Q: Which surface of the target, a transglutaminase-like superfamily protein from Eubacteriales, does this 70-residue minibinder cover?
Target: MQDIYKIAAAFRSAIEEAIRNGEIRKMASFPMGCCGMASDLLQRYLFEQDVFTWYMSGRYGYGVNGESHAWLETMDGTVVDITGDQYKYKKLRFTEPVYVGLRTNGFHDKFELDEPKAYSREDDPFGGNHEFDLRYEVVMRYMKKCM
Starting binder: MFEKLKKYFPEEDLEKLEKRLKKLKDKKIKKTFEEILEMNYRMLEIMDEDFKEEAIKQWREVVRDFIRKH

The two are predicted to dock like this:
């Protein structure tokens, strides 16, 4: 488990490059609205690198002003978040494009947590795994270029 | 408590962990690690059997590293 920050940073750069080249249109507003999808993709990559993570998600606030966010945590509780800067201009402000550290940082510890999830591929009753697999393969092409 | 963790850890490791947590002066670190233990336990109890072996292996390493550092 070498340099989780370096891995997360490379993965975000790969996503950004793929988006820049028009290869992931659903994520074109990255990091906005992409916290779940980016976390799912990174979870798969880390799993393939023998890094087990929990997919974390939660909500802050209620009603139309509520915020939701998703990120990863390793088995030792280290947060790995590559979309937290989508909150750069929001009241619950966070500016780090790539964060690796404690959850008790005044941002991640404000969310009311949902049930964490382990990596899983096969249980989408709506057939969404095909689209996920395609996006993952695109990102992996750019991972190889950036490394 | 540690009794339910015997399902996933050798008893010797749990005895070492319990001793280190009792001696740990930083109450915030202690509380945080105990919350992580509880979360990992709950999630392992409901996760797909295909992934359990690797998750348990990594969790054991996390615990052993904690014991060494503290």

A: Its third and fourth helices lie across a patch of strands and loops that includes the target's F52, W54, M75 and D76. All structures and effects here are computed by comparing predicted interfaces, and none is measured.

Q: Summarise the predicted binding consequence of R42K in the binder.

A: Essentially unaltered binding, so the starting design remains the current lead. R42 forms a salt bridge with target E115, which lysine only grazes, suggesting that the bridge is dispensable.

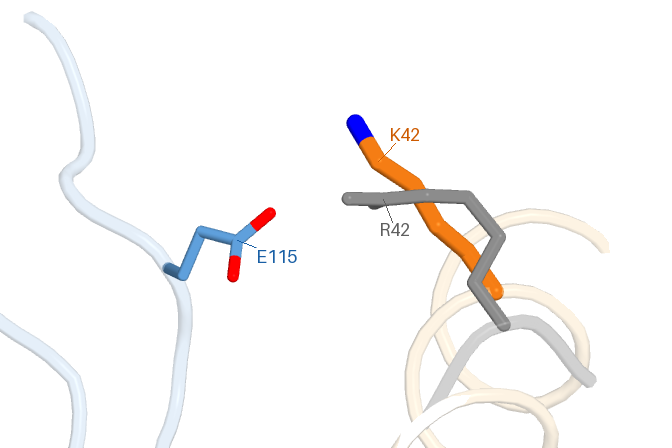
R42K beside target E115, with the old side chain gray, the new one orange and target residues blue. Dashes in these pictures mark polar contacts in a single prediction; a bond that most other predictions lack is treated as absent in the text.

Q: Is V62I likely to strengthen binding?

A: Yes, the predicted gain is large, and this becomes the current lead. Both side chains rest against target M75 and D76 from the fourth helix. Isoleucine's extra carbon probably fills that space more snugly.

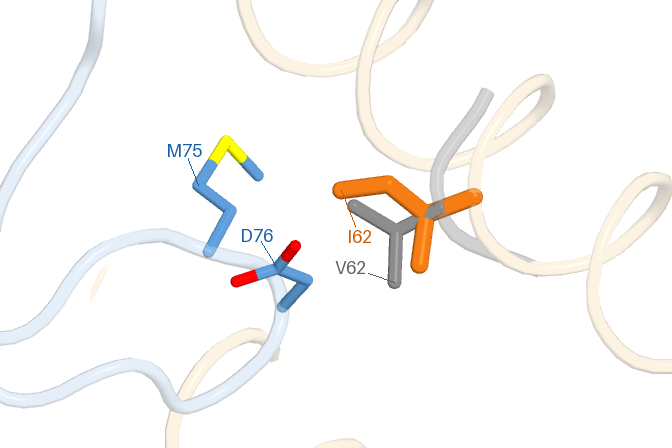
V62I with target M75 and D76.

Q: Can the M39E, F51L, E54Q variant out-bind the current lead?

A: No, it is predicted to fall short. Position 39 trades packing against target W54, M56 and P116 for a salt bridge with R103. L51 loses phenylalanine's contact with target F47 and F52, while Q54 adds hydrogen bonds to F47 and D50. The new polar links may not repay the lost nonpolar contact.

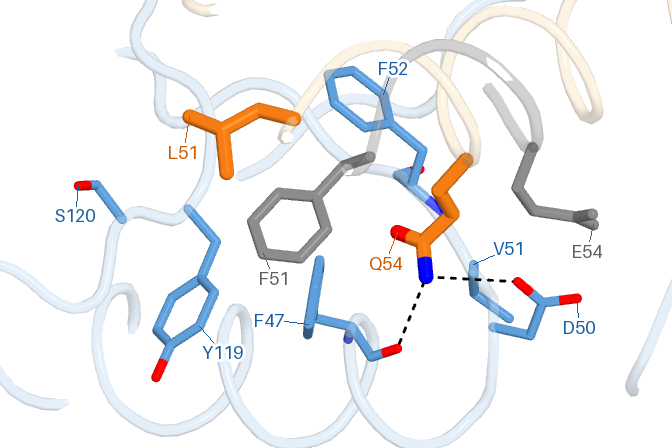
E54Q and F51L near target F47, D50, F52, Y119 and S120.

Q: What are N40F, M43F and Q58E likely to do to binding?

A: Likely diminish it greatly, with no reliable placement of the binder. In the lead, N40 hydrogen-bonds to target W54 and the M75 backbone, M43 lies against W54 and P116 to A118, and Q58 hydrogen-bonds to the D50 backbone. Phenylalanine cannot reproduce N40's bonds, though any of these replacements could be responsible.

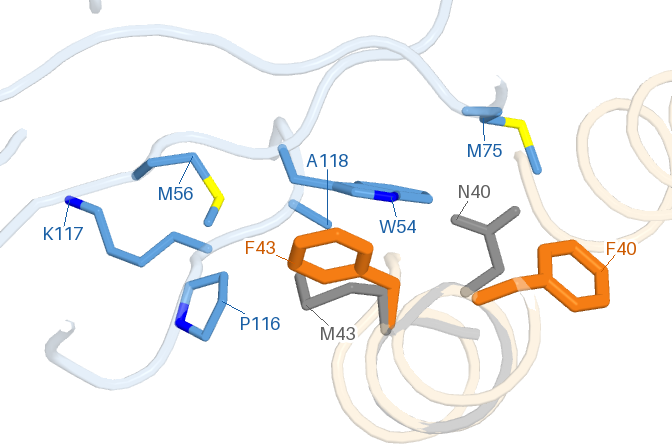
M43F and N40F laid onto the earlier pose, near target W54, M75, P116 and A118.

Q: Summarise the predicted effect of M39T, F51E and A55L.

A: Reduced binding. The shorter T39 hardly reaches target W54 and P116, E51 gives up F47 and F52, and L55 touches M75 as well as F52. The binder shifts, gaining contact with target L102, which apparently does not make up for the lost packing.

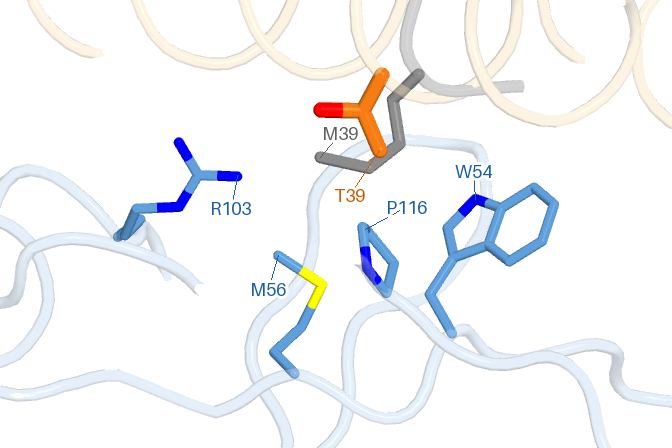
M39T with target W54, M56, R103 and P116.

Q: Is A55V likely to strengthen binding?

A: No, it probably weakens it severely, and the docking becomes uncertain. A55 sits against target F52, where a branched side chain may keep the fourth helix from approaching closely.

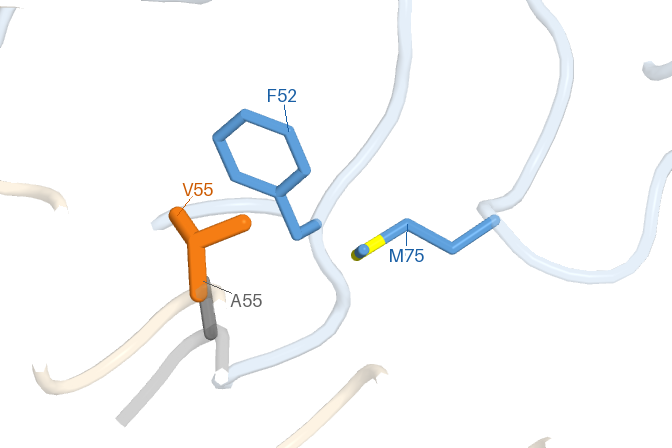
A55V with target F52 and M75.

Q: Can A55M out-bind the current lead?

A: No, it falls far short in the prediction. Methionine keeps target F52 and reaches M75, but binder M43 loses P116 and K117, and binder D48 approaches the similarly charged E122. Even flexible bulk here seems to disturb the wider fit.

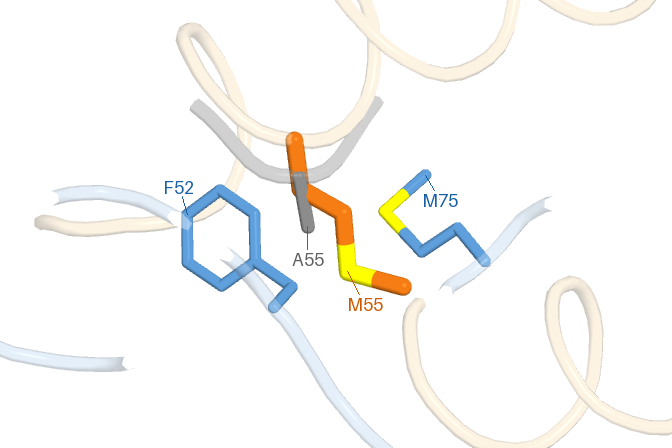
A55M with target F52 and M75.

Q: What are N40V, A55N and Q58N likely to do?

A: Likely diminish binding sharply, leaving no trustworthy arrangement. Valine lacks N40's hydrogen-bonding amide, N55 adds bulk beside target F52, and N58 may be too short to reach the target's D50 backbone. Their effects cannot be separated.

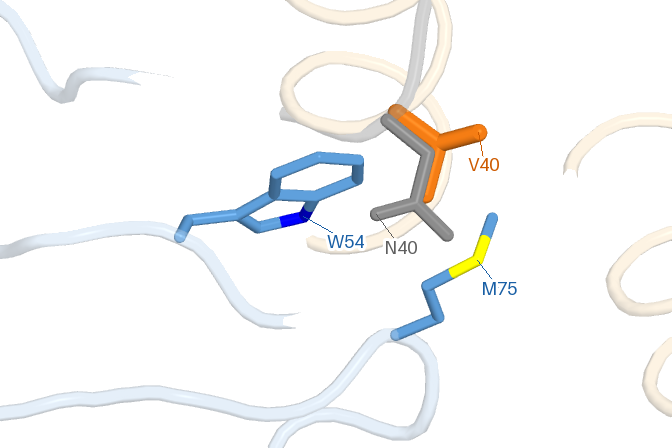
N40V laid onto the earlier pose, with target W54 and M75.

Q: Summarise the predicted consequence of L24V, E35R and D50E.

A: Enhanced binding, and all three carry into the current lead. Binder positions 24 and 50 have no lasting target contact before or after. Position 35, previously unengaged, now forms a salt bridge with target E73, despite the positive R103 nearby. Binder M43 gains F52 while losing P116 and K117, and N40 loses its bond to W54. The new bridge is a plausible contributor, but it is not tested alone.

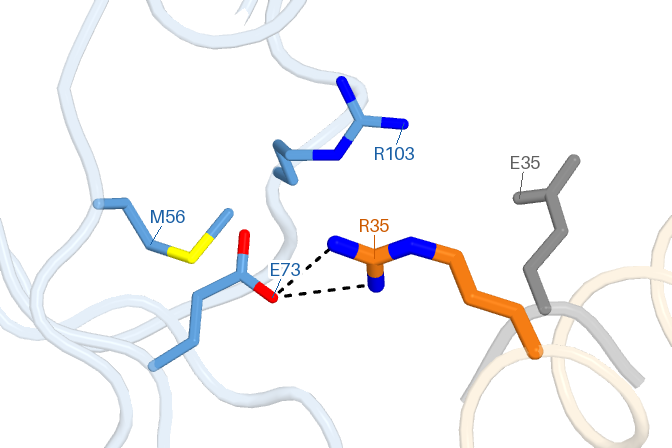
E35R with target M56, E73 and R103.

Q: Are R42Q, L44K and I62V likely to strengthen binding?

A: No, they probably weaken it greatly, and the binder finds no dependable position. R42 in the lead touches target W54 and pairs with E115, while L44 skims M75. I62V reverses an earlier large gain beside target M75 and D76, and L44K puts a charge near nonpolar surface, so both are suspects.

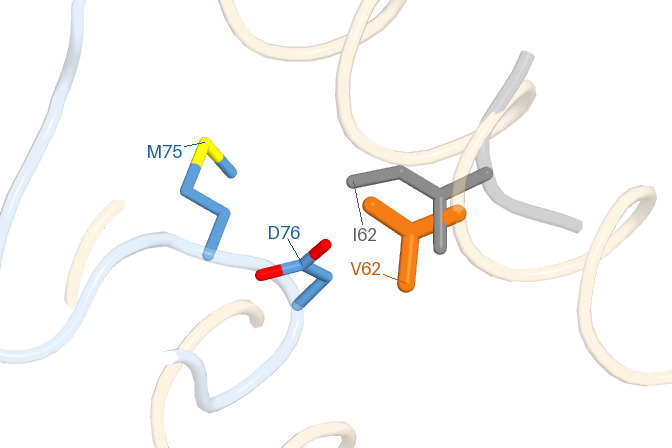
I62V with target M75 and D76.

Q: Can N40M out-bind the current lead?

A: No, it is predicted to fall far short, with no convincing complex. N40 touches target M75 and hydrogen-bonds to its backbone. Methionine, like phenylalanine and valine, cannot donate that bond, which suggests the small amide anchors the third helix.

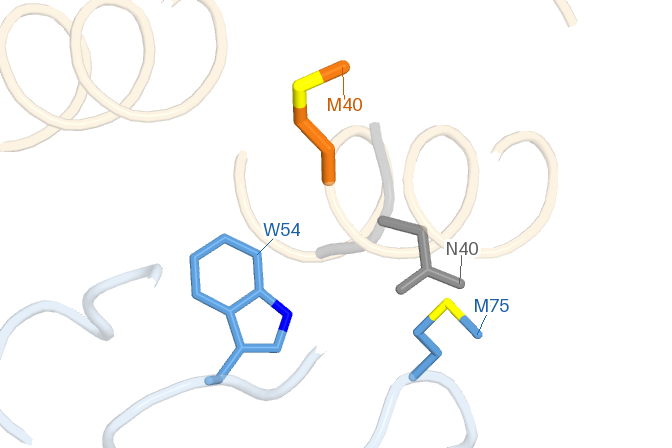
N40M with target W54 and M75.

Q: What are M43Y, A55E and Q58R likely to do?

A: Likely diminish binding heavily, with the placement unresolved. In the lead, M43 lies along target F52, T53 and W54, and both A55 and Q58 touch F52. All three grow larger, so crowding around that ring is plausible.

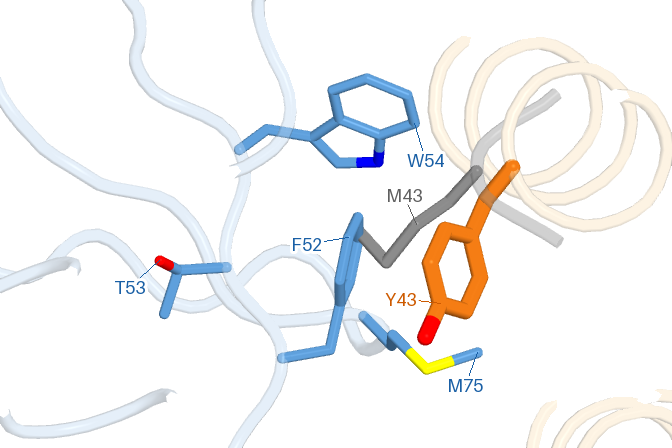
M43Y with target F52, T53, W54 and M75.

Q: Summarise the predicted effect of R42M, L44H and Q58M.

A: Greatly reduced binding, without a reliable pose. M42 cannot keep arginine's bridge to target E115, H44 is more polar than the leucine near M75, and M58 cannot donate glutamine's bond to the D50 backbone. The round does not show which matters most.

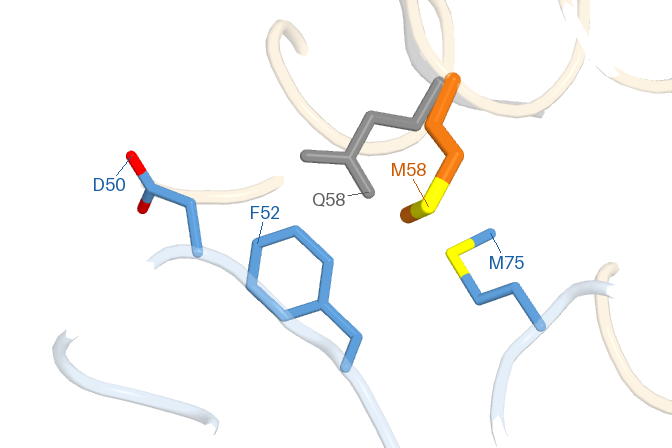
Q58M laid onto the earlier pose, with target D50, F52 and M75.

Q: Are L44F, A55F and Q58F likely to strengthen binding?

A: No, a large loss is predicted, and the docking is uncertain. Rings replace the residues beside target M75 and F52, removing Q58's hydrogen bond too. An aromatic target patch need not have room for more aromatics.

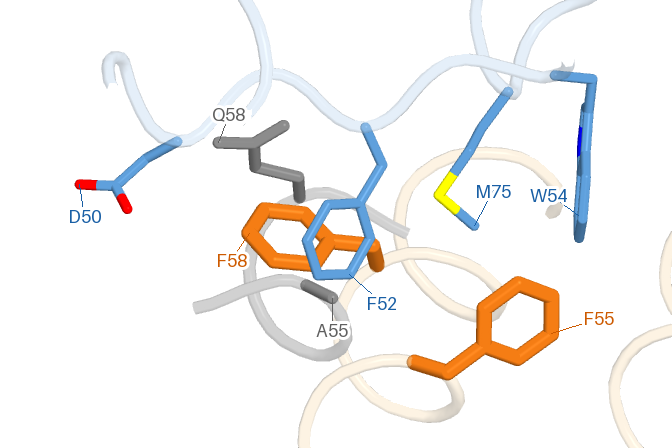
Q58F and A55F with target D50, F52, W54 and M75.

Q: Can the T32R, R42K, F51K variant out-bind the current lead?

A: Yes, it is predicted to, and it takes over with all three replacements. Where threonine made no stable contact, R32 hydrogen-bonds to the backbone of target D76 and G77. K42 keeps W54 but drops the E115 bridge. K51 retains contact with target F47, bonds to its backbone, touches F52 and pairs with D50. Binder D48 also engages target F47, S120 and R121. Lysine's carbon chain and charged tip seem to suit this aromatic and acidic edge, though the credit cannot be divided.

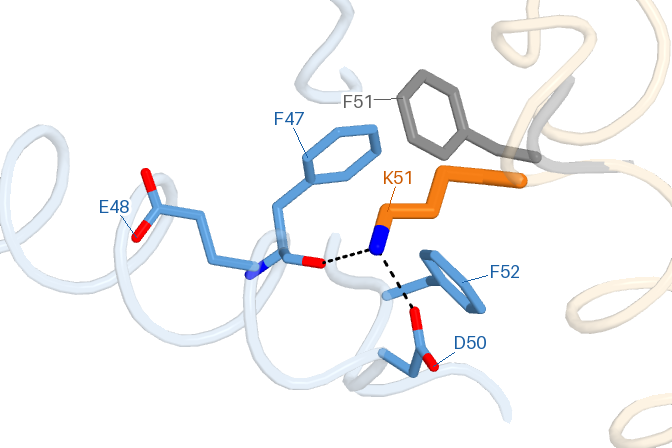
F51K with target F47, E48, D50 and F52.

Q: What is L44H likely to do?

A: Likely diminish binding greatly. Leucine only brushes target M75 and histidine has no stable contact, yet the binder shifts, losing R32's bond to G77 and K42's contact with W54. Position 44's own contacts do not explain this; leucine may support the packing of the binder's helices.

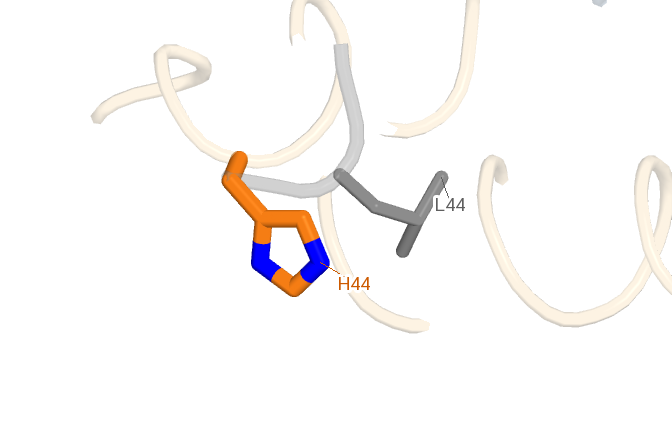
L44H with the old binder laid onto the new pose, and no target residue close enough to draw.

Q: Summarise the predicted consequence of E50K, A55R and I62V.

A: Greatly reduced binding, with no credible placement. Binder E50 in the lead forms a salt bridge with target R121, which lysine would repel. R55 probably crowds target F52, and V62 again shortens the side chain beside M75 and D76.

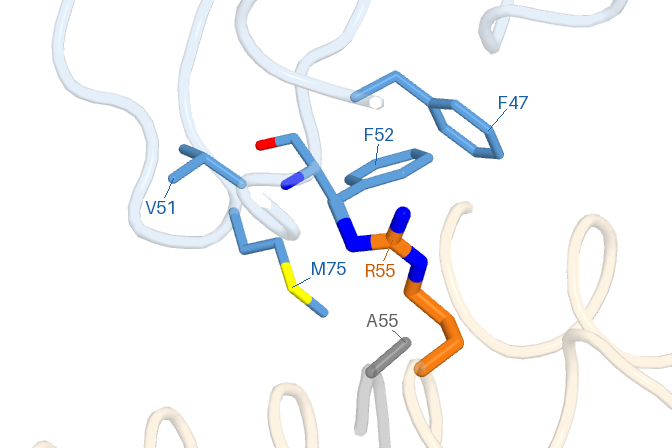
A55R with target F47, V51, F52 and M75.

Q: Are M43F, E50N and Q58L likely to strengthen binding?

A: No, they probably weaken it greatly. F43 keeps methionine's partners, target F52, T53, W54, M75 and A118. N50 loses the bridge to target R121, and L58 keeps F52 but loses the bond to the D50 backbone. Those polar losses may be the cause, though a poorly fitting ring is also possible.

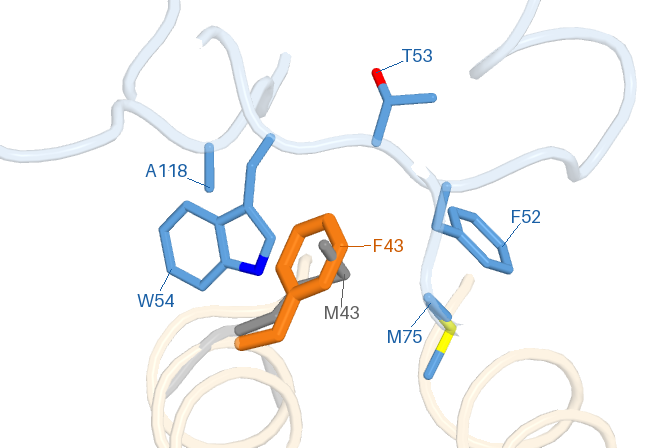
M43F with target F52, T53, W54, M75 and A118.

Q: Which design comes out best overall?

A: The one carrying L24V, T32R, E35R, R42K, D50E, F51K and V62I. Its modelled interface is confident, and its predicted binding is far better than the starting design's.
Final binder: MFEKLKKYFPEEDLEKLEKRLKKVKDKKIKKRFERILEMNYKMLEIMDEEKKEEAIKQWREIVRDFIRKH

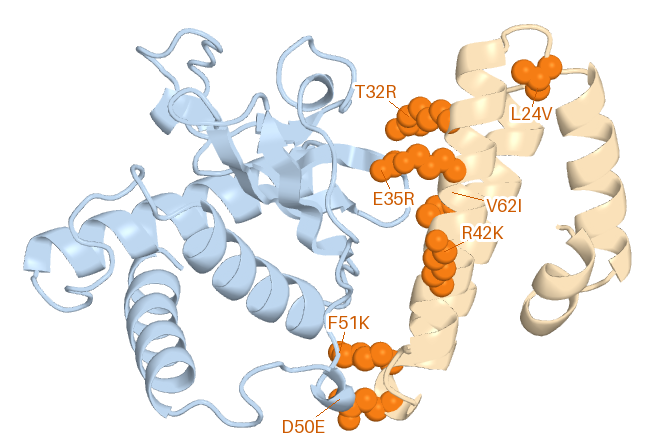
The final complex, with the target pale blue, the binder pale orange and side chains that differ from the start as orange spheres.

Q: What does this target want from a binder?

A: The predictions favor a close, mostly nonpolar fit over target F52, W54 and M75. Single replacements give the clearest evidence: the binder does best with isoleucine at 62, a small alanine at 55, a hydrogen-bonding asparagine at 40 and leucine at 44, while 42 accepts lysine or arginine. Combined replacements suggest keeping methionine at 39 and 43, and glutamine at 58 for the target's D50 backbone.

Around that core they favor, less certainly, long charged side chains: binder R32 for the D76 and G77 backbone, R35 for E73, E50 for R121, and K51 for the target's F47 and D50. They argue against enlarging 55, shortening 62, putting histidine at 44 or trading the amide at 40 for a nonpolar group.